The site on this Sulfolobaceae ribonuclease mixes two kinds of chemistry. Across a largely helical surface, oily phenylalanines, valines and isoleucines lie among charged glutamates, lysines and arginines. A binder has to cover the first group without stripping water from the second and offering nothing in return.

The target sequence: MECKCLDSDILIDFLRGKEKAVKYIESVRGSSRIVTTVINVFELYYGALKYNKDVEKLDEFLQSVEILPFTVSEAKKAAEIEVDLENRGEVIGLKDVLISSIALNNNCTIVTGNVKHFERIQGVKVENWK

The starting binder, a nanobody: QVQLVESGGGLVQAGGSLRLSCVVSGSISNPFGMGWYRQAPGKQRELVAAIITIDTIYYVDSVKGRFTISKDNAKKTVYLQMNSLKPEDTADYFCNLYIVKPGGISVWGQGTQVTVSS

The two are predicted to dock like this:
């Protein structure tokens, strides 16, 4: 069964009821393992707290989503990614490196509208949901 | 384990109304992300309406303004009020969790048949 790791952008639009996000998730839920990462969970809570959004709504939603942890294994993978990027003179945000380490270690495809954020990372599979 | 039991279907004339019920039972204490789906003969199951959050409800375009999804937390029941029914609404109707992870709760009930005569 394929693993689809949802980035924060699709999760945000899904929580807003946006048709493209709802239809993407519906199109894959029958055939794929749908996950997100604890890094994305951090981003969702940060945004909710910063912009005075309903945190209780987010609490309830996250009870129904599989959340992949960041462990020592992911920390090692993230360090490998960061060094490789530095050796190639490339810069991507730390959050995207951490998300990628989790996705790689779990053999997941990252589902994001920000494909360019992830395509420079060796071995990462990326799918655009928009 | 989560169990879902749909009821309230039947035969109705075009322009009529039905109210579907979905009783949710099992280990989920706060069922969230509940949706109503339908499957007409020879067609794929489609999402009709979903409670995504307390404040966010999704409807497919073909039912907007005619169908209303709601829930009663005390009864662990999700409802679909269907007004101004059309023959095209004829289908088996199912409820389910809107997001279902692999190995989690992804059991479909028997559904409840809605037949709209012209």
């Amino acid at each position: 069964m394929e693993c689809k790791c949802l980035d924060s952008d699709i999760l945000i639009d899904f929580l807003r009821g946006k048709e493209k996000a709802v239809k993407y998730i519906e199109s894959v839920r029958g055939s794929s393992r749908i996950v997100t990462t604890v890094i994305n969970v951090f981003e969702l809570y940060y945004g909710a707290l910063k912009y005075n959004k309903d945190v209780e709504k987010l609490d309830e939603f996250l009870q129904s989503v599989e959340i992949l942890p960041f462990t020592v294994s992911e920390a090692k993978k993230a360090a490998e990614i960061e060094v490789d990027l530095e050796n190639r003179g490339e810069v991507i945000g730390l959050k995207d490196v951490l998300i990628s380490s989790i996705a790689l270690n779990n053999n997941c495809t990252i589902v994001t509208g920000n494909v360019k954020h992830f395509e420079r990372i060796q071995g990462v599979k990326v799918e655009n949901w928009k | 384990q989560v169990q879902l039991v749909e009821s309230g279907g039947g035969l109705v004339q075009a322009g009529g109304s039905l109210r579907l019920s979905c009783v949710v039972s099992g280990s989920i204490s706060n069922p969230f992300g509940m949706g109503w789906y339908r499957q007409a003969p020879g067609k794929q199951r489609e999402l009709v309406a979903a409670i995504i959050t307390i404040d966010t409800i999704y409807y497919v375009d073909s039912v907007k303004g005619r169908f209303t999804i709601s829930k009663d937390n005390a009864k662990k029941t999700v409802y679909l009020q269907m007004n101004s029914l059309k023959p095209e609404d004829t289908a088996d109707y199912f409820c389910n969790l809107y997001i279902v992870k692999p190995g989690g709760i992804s059991v479909w009930g028997q559904g409840t048949q809605v037949t709209v005569s012209s």

Every structure and outcome here was predicted by a model, and none was checked at the bench. A script chose the mutations, and each trial was compared with the best design so far, the current lead. Numbering is sequential along each chain, with no antibody scheme, and residues belong to the binder unless marked as the target's.

## Trial 1: G103P

G103P in CDR3 left predicted binding about the same. Neither residue made steady contact with the target. Nearby, K101 settled against target V65 while Y98 lost a hydrogen bond to the backbone of target V22. The starting design remained the current lead.

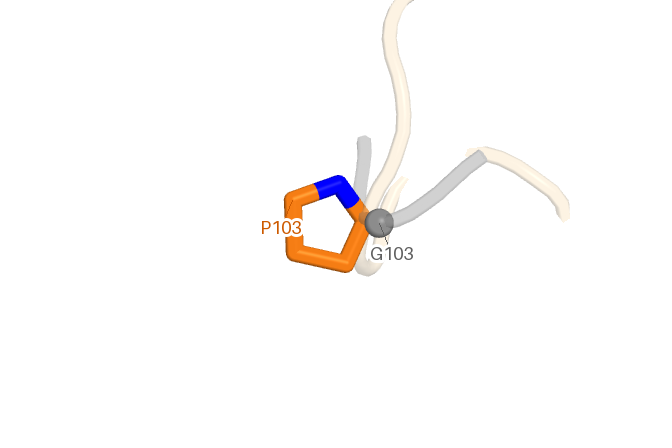
G103P, with no target residue near enough to draw; close-ups show old side chains in gray, new ones in orange and target residues in blue. Here and below, any dashes link polar atoms that lie close in one sampled model; some don't hold up in repeat predictions, and the text doesn't count them.

## Trial 2: T56M

T56M in CDR2 made a far poorer predicted binder. Threonine had hydrogen-bonded to the backbone of target L15 and rested against target R16, whereas the variant could not be placed reliably. Methionine is longer and has no hydroxyl, which probably suited this polar spot badly.

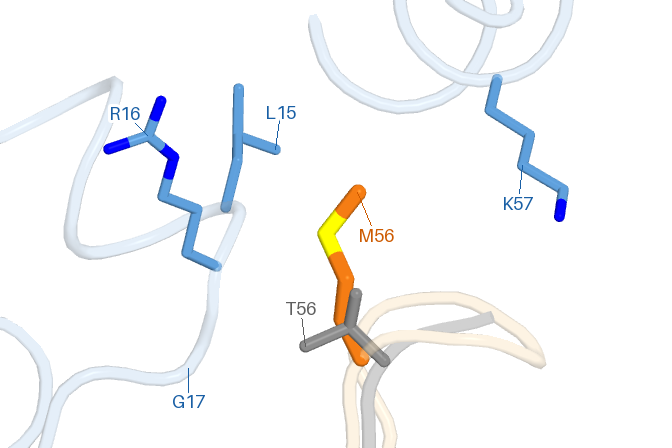
T56M beside target L15, R16, G17 and K57.

## Trial 3: T56E

With T56E, the nanobody was again a far poorer predicted binder, with no dependable binding geometry. Glutamate might seem a natural partner for target R16, but it cannot donate a hydrogen bond as threonine can. Both replacements suggested a need for a short side chain able to bond to the target backbone.

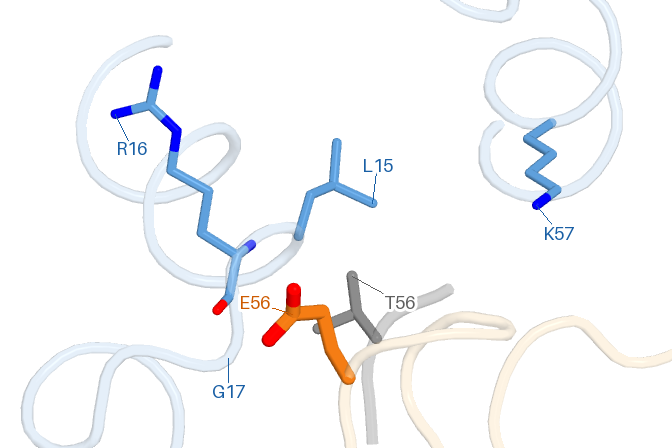
T56E beside target L15, R16, G17 and K57.

## Trial 4: K101V

K101V in CDR3 gave a comparable predicted binder and was not kept. Lysine had only brushed target I34 and V65, and valine merely grazed target S64, so there seemed little to lose or gain.

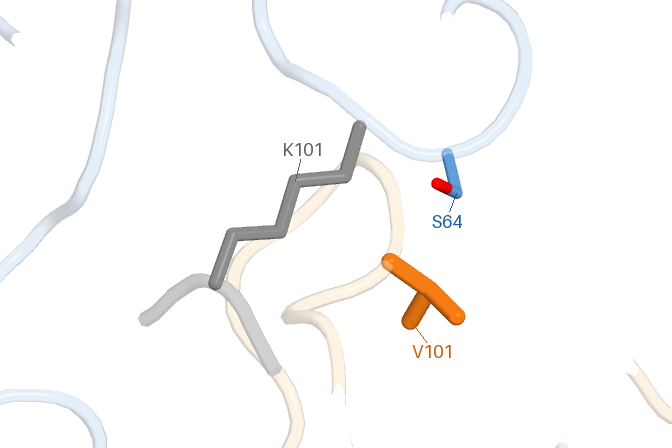
K101V near target S64, with the old binder laid onto the new pose.

## Trial 5: N30R, P31G, G103P

Combining N30R and P31G in CDR1 with G103P made no real difference to predicted binding. R30 and G31 skimmed target E60, and P103 had no steady partner. V100 now met target F14, F61 and V65, but Y98 lost its bond to the backbone of target V22, perhaps cancelling the benefit. The current lead stood.

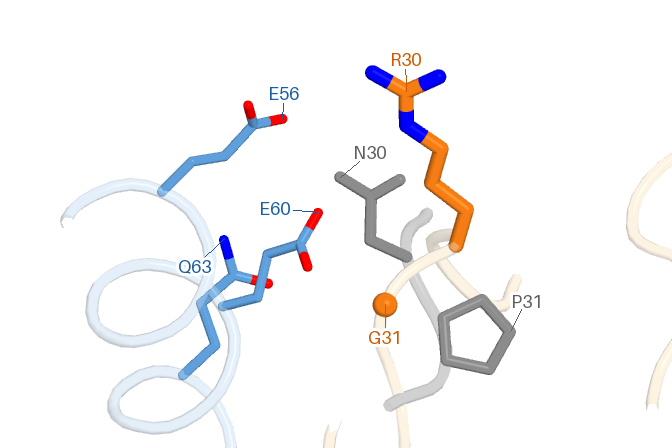
N30R and P31G near target E56, E60 and Q63.

## Trial 6: Y58L

Y58L in CDR2 produced a poorer predicted binder. Tyrosine had lain against target V22, and without it the nanobody's placement became uncertain. Leucine is hydrophobic too, so the ring's shape, reach or hydroxyl may have mattered.

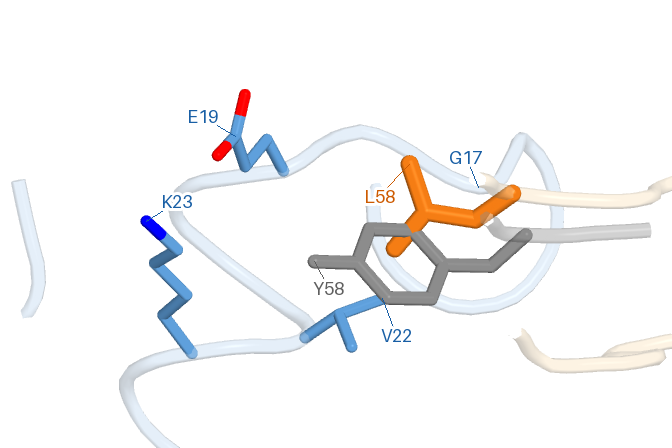
Y58L among target G17, E19, V22 and K23.

## Trial 7: Y58D, V100E, K101E

Together, Y58D, V100E and K101E yielded a far poorer predicted binder, and no convincing complex emerged. They removed the ring over target V22 and added three acids facing a site that has its own glutamates and hydrophobic patches. Repulsion or buried charge could explain the drop, though no single mutation was isolated.

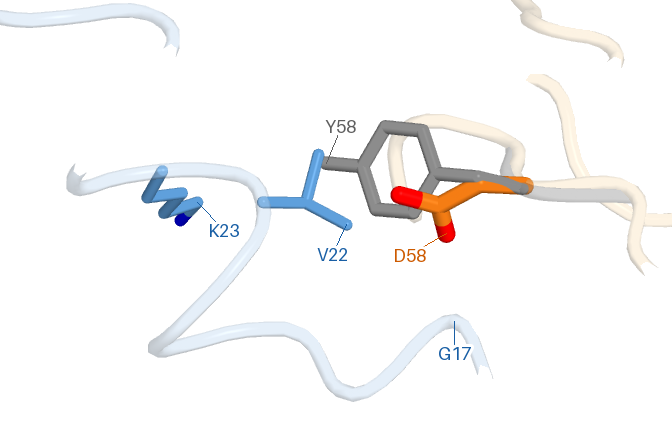
Y58D near target G17, V22 and K23, with the variant laid onto the earlier design's pose.

## Trial 8: N30R, P31G, V100L

N30R and P31G, this time with V100L in CDR3, made a better predicted binder, and all three entered the current lead. Where valine had lacked a steady contact, leucine nestled against target F14, F61 and V65. R30 and G31 touched the target only lightly.

Elsewhere, Y98 traded its hydrogen bond to target V22 for one to target E26, which Y37 released. The I99 backbone bonded to target R29, and K101 met target V65. Leucine's extra reach into a hydrophobic patch is a plausible explanation, especially given trial 5, but V100L was never tested alone.

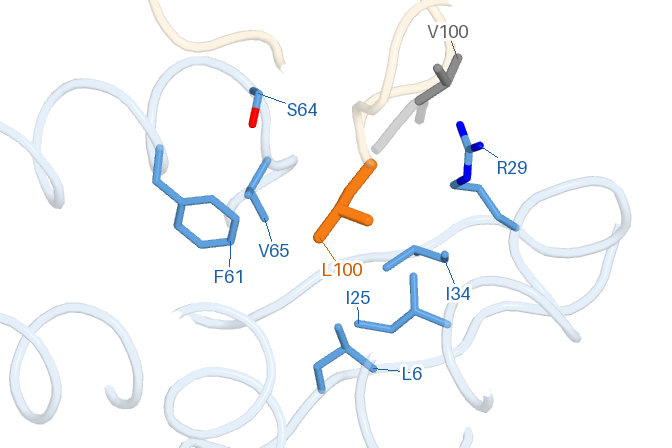
V100L among target residues including I25, I34, F61 and V65.

## Trial 9: T53I, L97F, L100D

The combination T53I, L97F and L100D was a far poorer predicted binder, without a trustworthy pose. T53 had leaned on target K57 and F61, while L97 had no steady contact. Aspartate facing target F14, F61 and V65 was the likeliest culprit, since burying a charge is costly, but the other mutations may have contributed.

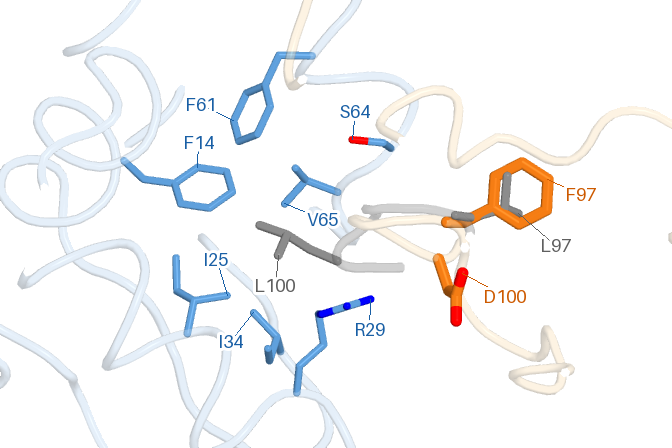
L100D and L97F near target F14, R29, F61 and V65, with the variant laid onto the earlier design's pose.

## Trial 10: G31N

G31N in CDR1 gave a better predicted binder and joined the current lead. Glycine had made glancing contacts with target E60, F61, Q63 and S64, whereas asparagine sat firmly against target E60. A neutral, polar amide probably suited this acidic neighbor.

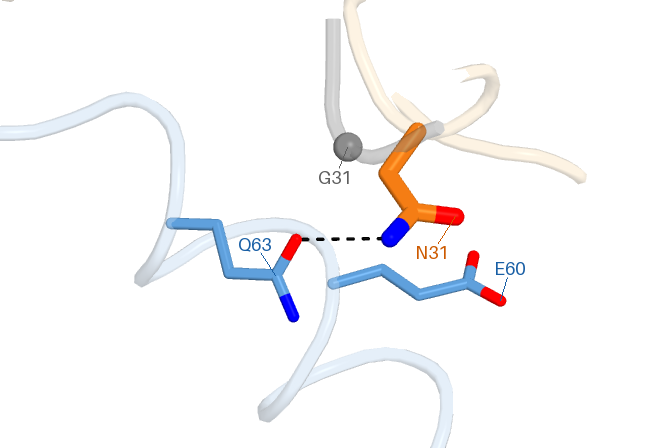
G31N beside target E60 and Q63.

## Trial 11: Y58D

On its own, Y58D turned the current lead into a far poorer predicted binder. Tyrosine had covered target E19 and V22, and the variant found no reliable fit. Aspartate presumably gave up that coverage while bringing one acid close to another, which would explain a steeper drop than with leucine.

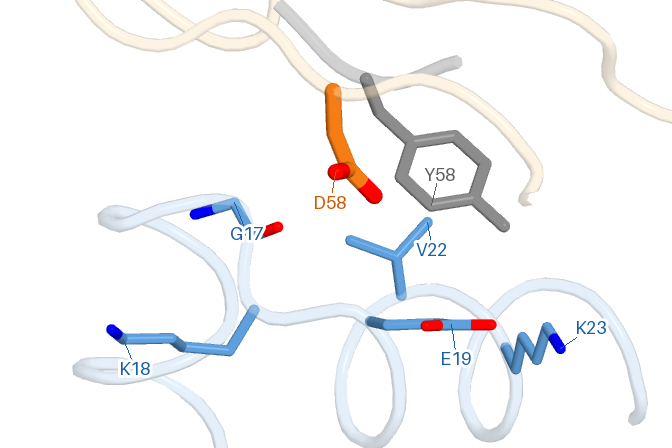
Y58D among target G17, K18, E19, V22 and K23.

## Trial 12: F32P

After F32P in CDR1, the design was neither a better nor a poorer predicted binder. Proline lost phenylalanine's contact with target S64, but R30 gained a salt bridge to target E60, possibly in compensation. The current lead kept F32.

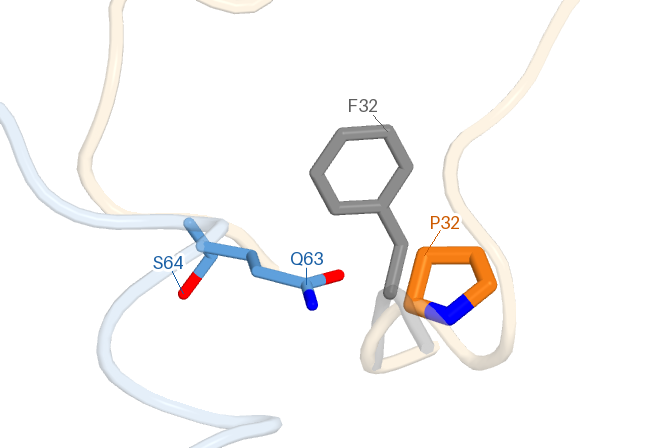
F32P near target Q63 and S64.

## Trial 13: G103P

G103P, tried on the current lead, made a better predicted binder and was carried forward. Neither residue engaged the target steadily, so contacts did not explain the gain. Proline restricts the backbone and may have steadied a CDR3 that now carried L100. The same mutation had been neutral in trial 1, so its value depended on the rest of the sequence.

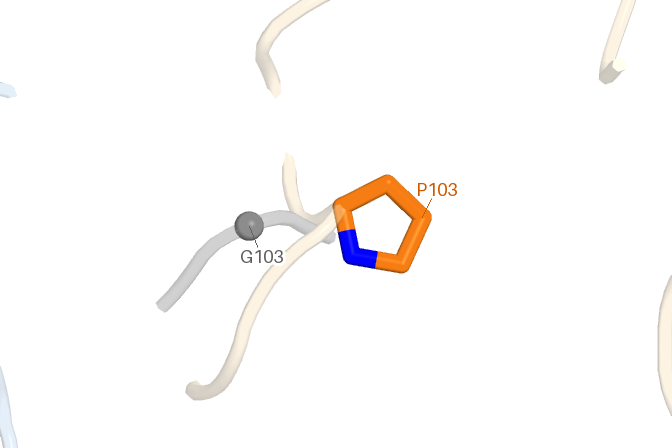
G103P, with no target residue close enough to show.

## Trial 14: I52V, D55Y, T56S

Changing CDR2 with I52V, D55Y and T56S resulted in a far poorer predicted binder. V52 still reached target F14. S56 kept the bond to the backbone of target L15, though it no longer packed against that residue. Y55 gave up aspartate's salt bridge to target K57 and hardly met that lysine. The lost charge pair and thinner packing may both have counted.

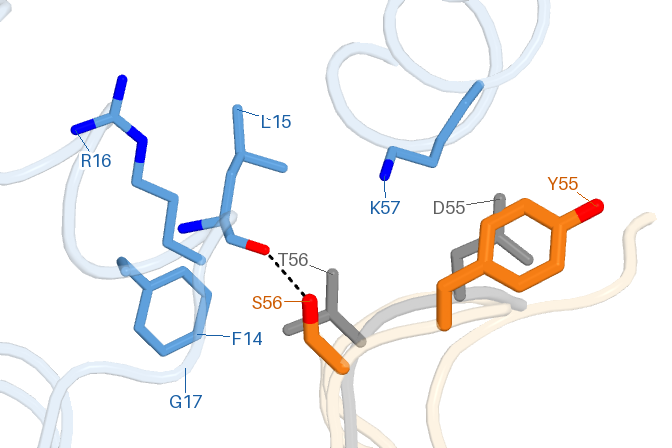
T56S and D55Y near target F14, L15, R16 and K57.

## Trial 15: I52L, D55S, Y98L

I52L, D55S and Y98L also added up to a far poorer predicted binder. L52 stayed on target F14, and S55 replaced the salt bridge to target K57 with a hydrogen bond. Y98 had spanned target F14, E26 and R29 and hydrogen-bonded to the glutamate, but leucine made only faint contacts. L100 lost target F14 as well. Removing the tyrosine looked most damaging, although the effects could not be separated.

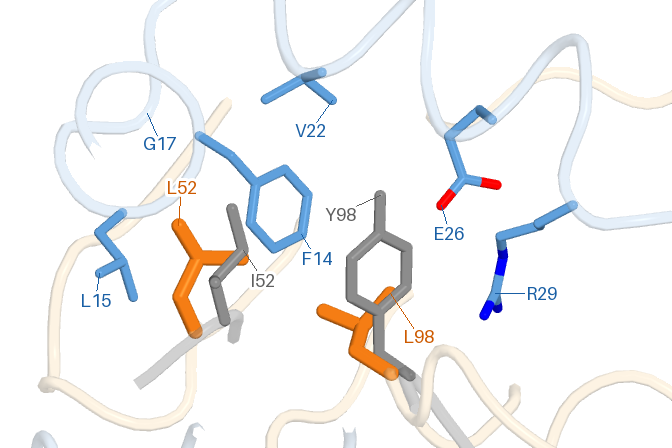
Y98L and I52L near target F14, V22, E26 and R29.

## Trial 16: I54G

I54G in CDR2 produced a better predicted binder, which became the current lead. Isoleucine had scarcely reached target K57, and glycine made no steady contact. Binder D55 no longer sat close to target D54, so a more flexible loop may have eased repulsion between the two acids. The gain came even though Y37 lost contacts it had regained with target E26.

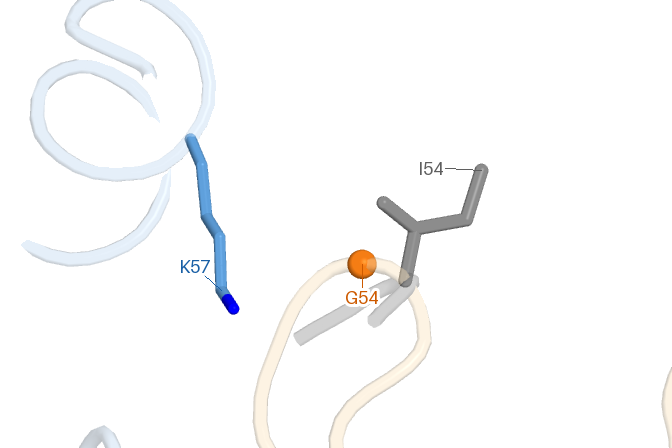
I54G near target K57.

## Trial 17: I99Y

With I99Y in CDR3, the nanobody became a poorer predicted binder. Both residues bonded through their backbone to target R29 and rested on target S64, and Y37 even recovered its hold on target E26. The contacts offered no clear reason for the decline.

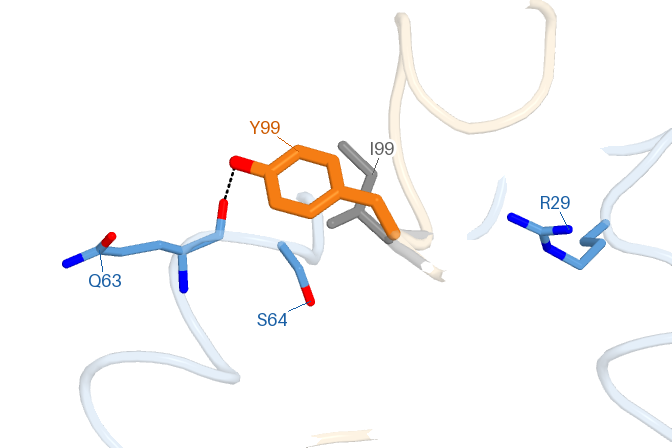
I99Y beside target R29, Q63 and S64.

## Trial 18: N31G

N31G, which reversed trial 10, left a far poorer predicted binder. Close packing against target E60 faded to a light touch. Asparagine had now come out ahead of glycine in two backgrounds, probably through that contact or a less floppy CDR1.

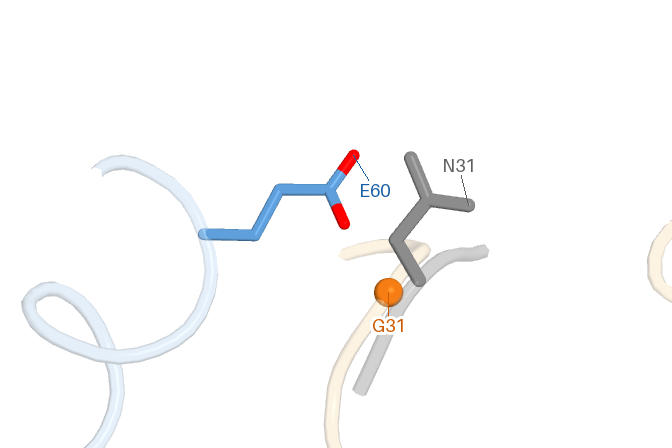
N31G beside target E60.

## The final design and what the site favors

The design from trial 16 was the best overall and a far better predicted binder than the start, with a confidently modelled interface. It carried N30R, P31N, I54G, V100L and G103P.

Its sequence: QVQLVESGGGLVQAGGSLRLSCVVSGSISRNFGMGWYRQAPGKQRELVAAIITGDTIYYVDSVKGRFTISKDNAKKTVYLQMNSLKPEDTADYFCNLYILKPPGISVWGQGTQVTVSS

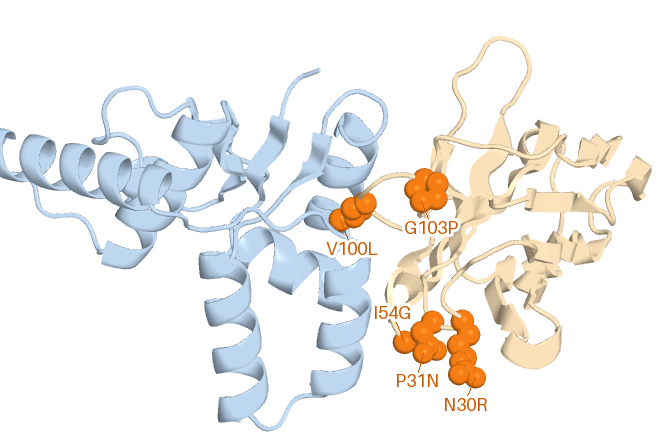
The whole final complex, with the target pale blue, the binder pale orange and side chains that differ from the start as orange spheres.

The predictions favor a hydrophobic center supplied by CDR3: leucine at 100 against target F14, I34, F61 and V65, and tyrosine at 98 to link target F14 with the polar E26 and R29. Backbone hydrogen bonds from binder positions 99 to 101 fasten this loop to target R29 and S64.

Around that center, they favor a polar asparagine at 31 against target E60, threonine at 56 for the backbone of target L15, and tyrosine at 58 over target E19 and V22. Glycine at 54 and proline at 103 helped without steady contacts, presumably through loop shape.

They argue against long side chains at 56, giving up the ring at 58, glycine at 31 and tyrosine at 99. Acid at 58 fared especially badly, as did the combinations that put an acid at 100 or replaced D55.